Client: This site on the ribonuclease VapC has a distinctive tyrosine, set in a helix among leucines. What would a nanobody need in order to bind there?

The target sequence is MGEGFLIDTNILIYYLADAMPEEELPKVEEILRKSFNVSIITKIEFLGWKGHTLEGFEKSKELISFAHVIPLTDEIADIAIELRRKVKVKLPDAVIAATALRHNLTLVTKNVKDFEKIEGLRIYNPFEKVDKRC

The starting nanobody is EVQLQASGGGLVQPGGSLRLSCAASGIKGRLFSMSWYRQAPGKQREVVATIYVFGYTSYQDSVEGRFTISRDMAKNTVYLQMNSLKPEDTAVYFCNAEDFFSEEDDYWGQGTQVTVSS

Consultant: We can follow the trials, comparing each with the reference, meaning the best design so far. All structures and effects on binding here come from computation, not from experiment. Numbering runs sequentially along each chain, rather than by an antibody scheme.

Client: What do the nanobody mutations Gly29Ile in CDR1 and Glu98Asp in CDR3 do?

Consultant: Predicted affinity decreases. One adds bulk to a flexible spot and the other shortens an acid, but neither the start nor this variant docks reliably, so contacts offer no explanation.

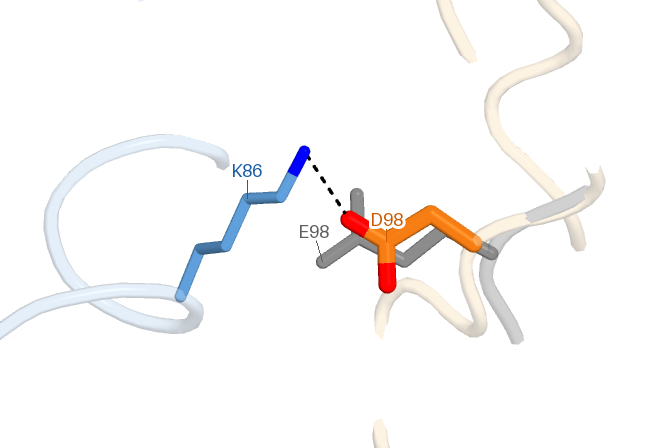
Glu98Asp near target Lys86, with the old binder laid onto the new pose, the old side chain gray, the new one orange and target residues blue. Here and below, any dashes link polar atoms that lie close in one sampled model; the text follows the consensus of the predictions, so the two can differ.

Client: And Tyr52Gln, in CDR2?

Consultant: This is expected to be a weaker binder. An aromatic ring gives way to a flexible amide, and the placement on the target remains uncertain.

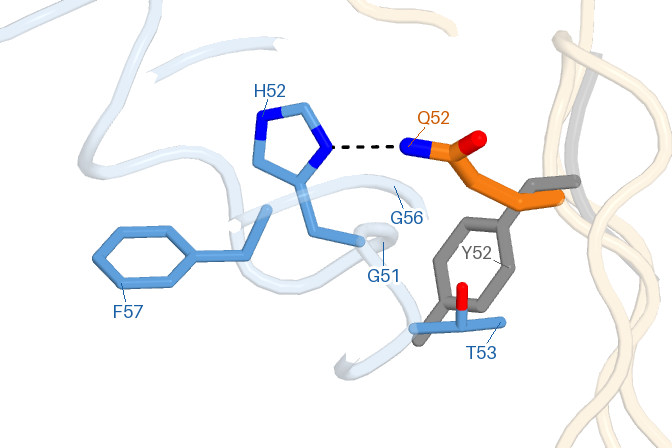
Tyr52Gln near target His52, Thr53 and Phe57, with the old binder laid onto the new pose.

Client: How about Phe32Leu, in CDR1?

Consultant: Predicted affinity is essentially unchanged. Both residues are hydrophobic, though without a trustworthy pose that says little about the position. The start remains the reference.

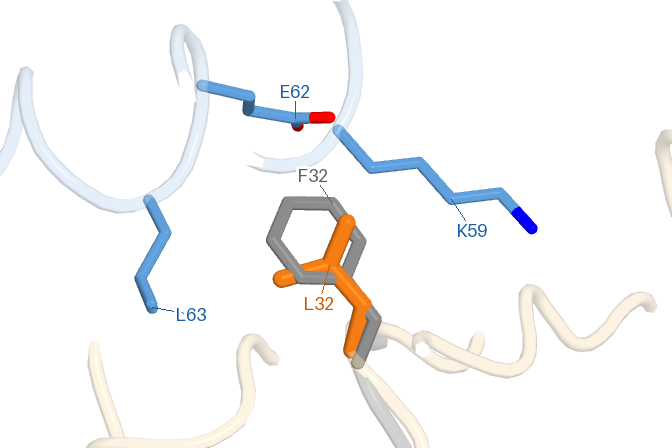
Phe32Leu with target Lys59, Glu62 and Leu63.

Client: Suppose we combine Phe54Tyr and Tyr56Phe in CDR2 with Phe101Leu in CDR3?

Consultant: The result is expected to be a weaker binder. A hydroxyl moves between aromatic positions and CDR3 loses a ring, but with docking still unsettled I cannot single out a cause.

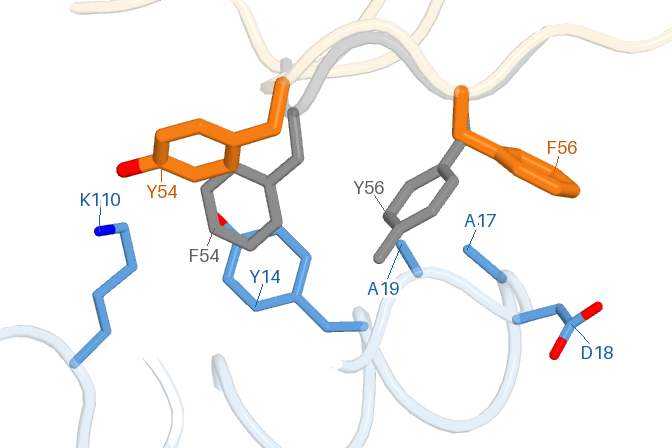
Phe54Tyr and Tyr56Phe near target Tyr14, Asp18 and Lys110, with the old binder laid onto the new pose.

Client: What about Tyr52Leu and Val53Ser in CDR2, plus Phe100Thr in CDR3?

Consultant: Predicted affinity decreases, so we keep the start. The set removes aromatic and hydrophobic surface, but there is no dependable pose to show whether that is the reason.

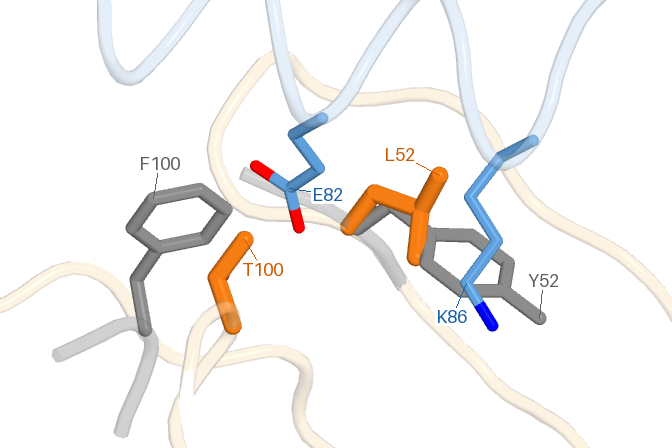
Phe100Thr and Tyr52Leu near target Glu82 and Lys86, with the old binder laid onto the new pose.

Client: What happens with Ser58Arg, in CDR2?

Consultant: Predicted affinity increases sharply, and this becomes the reference. The nanobody now has a well-defined pose, in which Arg58 forms a salt bridge with target Glu62, hydrogen bonds to Ser65 and rests against Phe66. Arginine offers reach, positive charge and a flat end that can lie on a ring, which probably anchors it where serine could not.

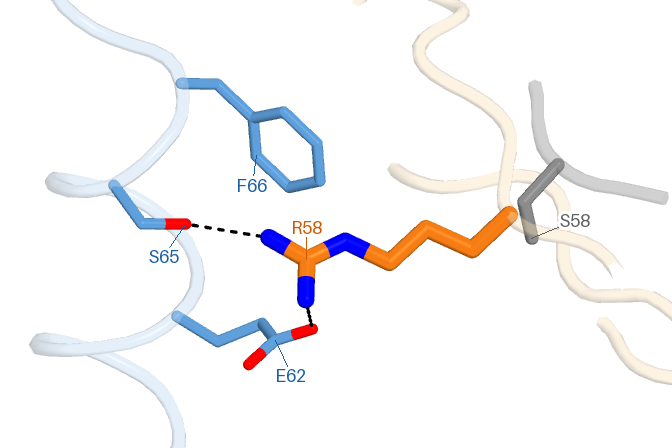
Ser58Arg with target Glu62, Ser65 and Phe66.

Client: From there, how do Arg30Asn in CDR1 and Asp99Lys and Phe101Val in CDR3 fare?

Consultant: Predicted affinity decreases steeply, and the defined pose disappears. In the reference, Arg30 lies against target Tyr15 and Leu16 and pairs with Asp18 and Glu29. The backbone of Asp99 hydrogen bonds to target Lys59, and Phe101 covers Leu16 and Ala17. Losing the salt bridges, putting a lysine near Lys59 or shrinking the ring could each contribute.

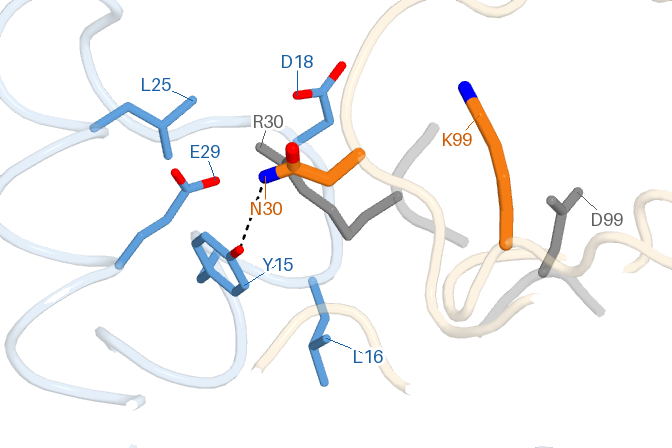
Arg30Asn and Asp99Lys, with target Tyr15, Leu16, Asp18, Leu25 and Glu29.

Client: And Arg58Met by itself?

Consultant: That is expected to be a much weaker binder, with no reliable pose. Methionine is long enough to pack, but cannot replace the salt bridge to target Glu62 or donate a hydrogen bond to Ser65. Since serine also leaves the pose uncertain, the charged head of arginine seems to matter.

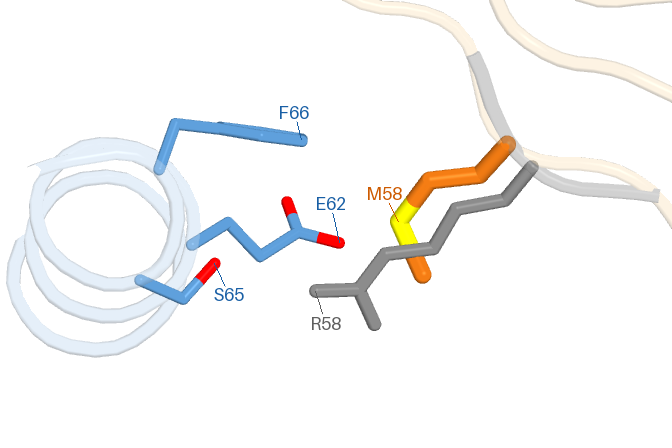
Arg58Met with target Glu62, Ser65 and Phe66.

Client: What does Phe54Trp do, in CDR2?

Consultant: Predicted affinity decreases greatly, and docking becomes uncertain. The reference's Phe54 sits in a hydrophobic patch made of target Leu12, Tyr15, Leu32, Phe36 and Leu63. The larger indole may not fit with the surrounding nanobody residues as they are.

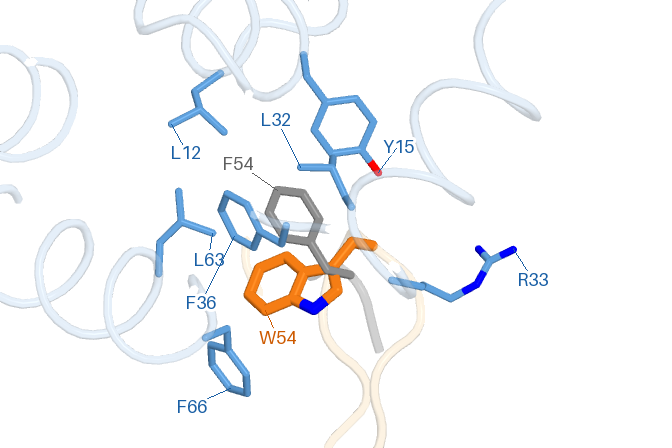
Phe54Trp with target Leu12, Tyr15, Leu32, Arg33, Phe36, Leu63 and Phe66.

Client: How about Arg30His, Phe32Tyr and Tyr52Leu together?

Consultant: We expect a far weaker binder, again without a settled pose. Histidine lacks the reach and dependable charge of Arg30. Phe32, which lies against target Lys59 and Glu62, gains a hydroxyl. Tyr52 packs against target Glu62 and Phe66 and hydrogen bonds to Glu62, a bond leucine cannot make. This trial does not separate those effects.

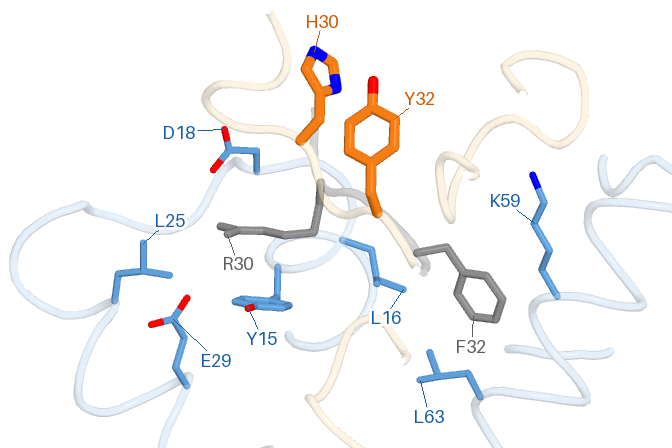
Arg30His and Phe32Tyr laid onto the earlier design's pose, with target residues including Tyr15, Asp18, Glu29, Lys59 and Leu63.

Client: What if Val53Ile, Phe54Trp, Tyr56Phe and Asp99Leu go in together?

Consultant: Predicted affinity increases, and the whole set enters the reference. Trp54 occupies the hydrophobic patch, giving up target Leu12 but reaching Arg33 and hydrogen bonding to Tyr15. Ile53 keeps valine's contact with target Tyr15 but not Leu16. Phe56 meets target Phe36 and Phe66 as tyrosine did, and Leu99 retains the backbone bond to Lys59, so neither contact needs the polar group removed.

Elsewhere, nanobody Glu98 gains a salt bridge to target Lys59, and Arg30 bonds to the Tyr15 backbone while losing Glu29. Phe100 leaves target Phe46. Tryptophan alone was unfavorable, so its neighbors may help accommodate it, but no one mutation can take the credit.

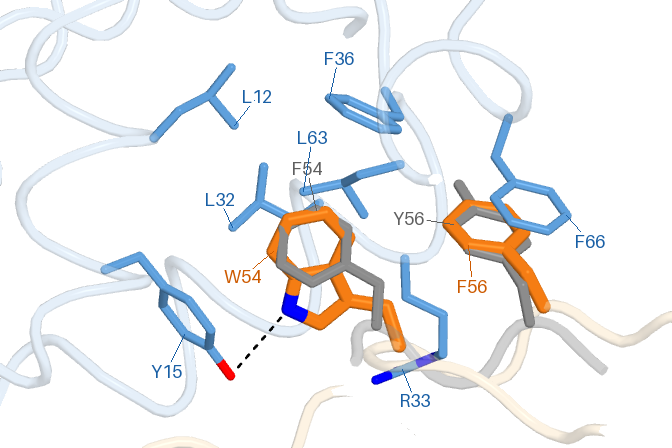
Phe54Trp and Tyr56Phe with target Leu12, Tyr15, Leu32, Arg33, Phe36, Leu63 and Phe66.

Client: And Gly29Arg in CDR1 with Gly55Asp in CDR2?

Consultant: This is expected to be a stronger binder, and it takes over as the reference. Neither glycine had a lasting contact. Now nanobody Arg29 forms a salt bridge with target Asp18, while Asp55 just grazes Arg33. Both charges complement the target, which may explain the gain.

Nearby, Arg30 adds a hydrogen bond to target Tyr15 and shifts its packing from Leu16 to Asp18. Phe32 trades target Glu62 for Leu63, and Ile53 comes away from Tyr15.

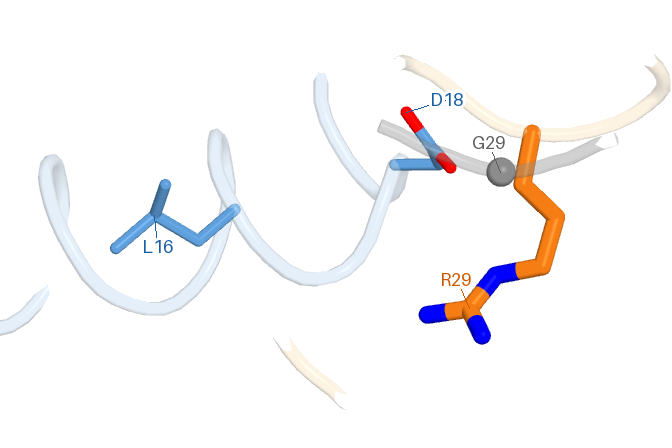
Gly29Arg with target Leu16 and Asp18.

Client: What follows from Arg30Phe with Tyr52Ala?

Consultant: A large decrease in predicted affinity, and the pose is lost. In this reference, Arg30 hydrogen bonds to target Tyr15 and pairs with Asp18 and, once more, Glu29. Phenylalanine's side chain can do neither. Alanine also removes the Tyr52 ring and hydroxyl from target Phe66 and Glu62, so either mutation could be responsible.

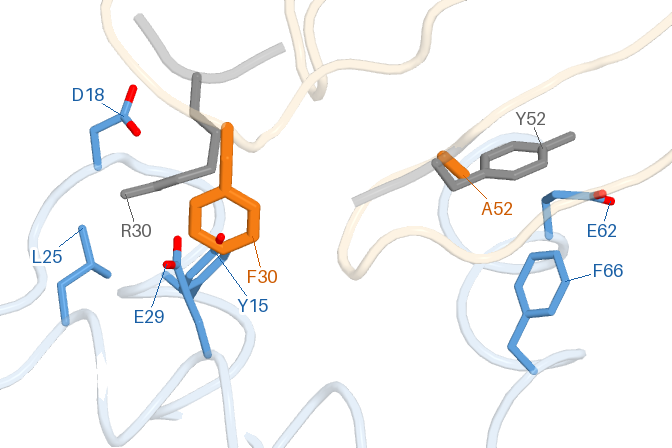
Arg30Phe and Tyr52Ala laid onto the earlier design's pose, with target Tyr15, Asp18, Leu25, Glu29, Glu62 and Phe66.

Client: And Arg30Ile alone?

Consultant: It is expected to be a much weaker binder, with no dependable placement. This isolates the position. A short, branched hydrocarbon cannot bond to target Tyr15 or pair with the acids, so long, positively charged arginine appears important. That fits the trials containing asparagine, histidine and phenylalanine here.

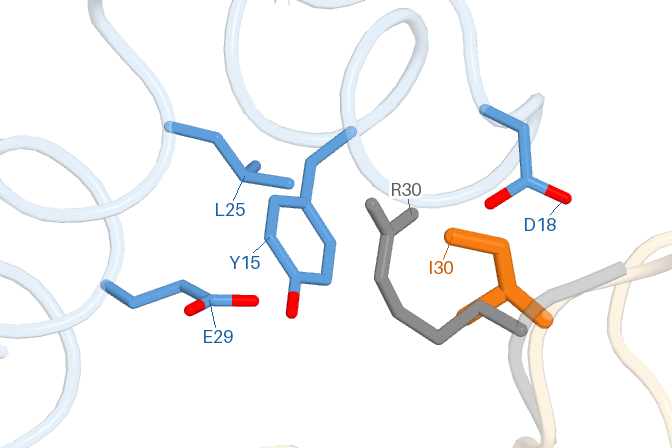
Arg30Ile laid onto the earlier design's pose, with target Tyr15, Asp18, Leu25 and Glu29.

Client: What about Thr57Ile in CDR2, with Phe100Tyr and Phe101His in CDR3?

Consultant: Predicted affinity increases, and these mutations are kept. Tyr100 preserves the packing on target Leu16 and Lys59, and turns a simple contact with Ser60 into a hydrogen bond. His101 exchanges packing on target Leu16 and Ala17 for a hydrogen bond to the Leu16 backbone. Ile57 only brushes target Phe66, as threonine did, and Arg30 stops packing on Asp18. The new hydrogen bonds are a plausible source of the gain, though the mutations are not tested separately.

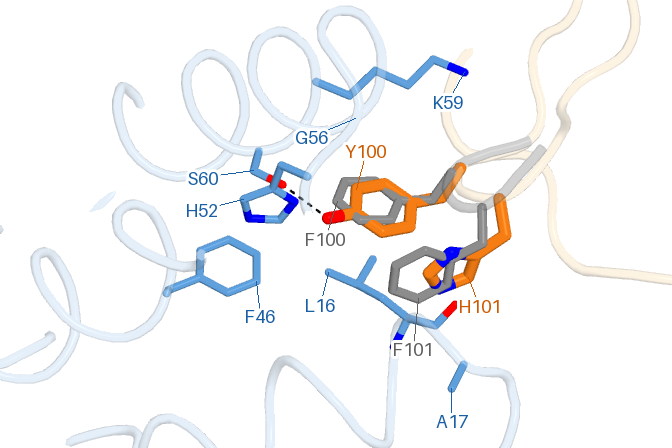
Phe100Tyr and Phe101His with target residues including Leu16, Ala17, Lys59 and Ser60.

Client: Which design is best overall?

Consultant: That one, which has a confidently modelled interface and is expected to be a far stronger binder than the start.

Its sequence is EVQLQASGGGLVQPGGSLRLSCAASGIKRRLFSMSWYRQAPGKQREVVATIYIWDFIRYQDSVEGRFTISRDMAKNTVYLQMNSLKPEDTAVYFCNAELYHSEEDDYWGQGTQVTVSS

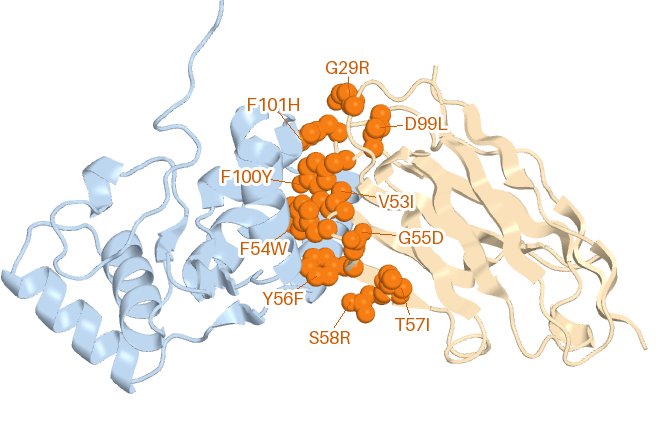
The final complex, with the target pale blue, the binder pale orange and side chains that differ from the start as orange spheres.

Client: So what does this target want from a binder?

Consultant: The predictions favor an aromatic core flanked by arginines. Nanobody Trp54 fills the patch around target Tyr15, Leu32, Phe36 and Leu63, supported by hydrophobic Phe32, Ile53 and Phe56. On one side, Arg58 and Tyr52 engage target Glu62 and Phe66. On the other, Arg30 holds target Tyr15 and Glu29.

Around the rim, they favor polar rings at nanobody positions 100 and 101, bonding to target Ser60 and the Leu16 backbone, while position 99 meets Lys59 through its backbone. Asp55 ends up in a salt bridge with target Arg33. The pairing of Arg29 with target Asp18 does not persist, so it looks less central.

They argue against uncharged replacements for Arg30 or Arg58, and against Trp54 without its accompanying mutations. Replacing Tyr52 also looks risky, though it is never isolated in a well-docked design. Finally, nanobody Glu98 and Asp106 sit near target Glu55, a possible repulsion that suggests avoiding more negative charge there.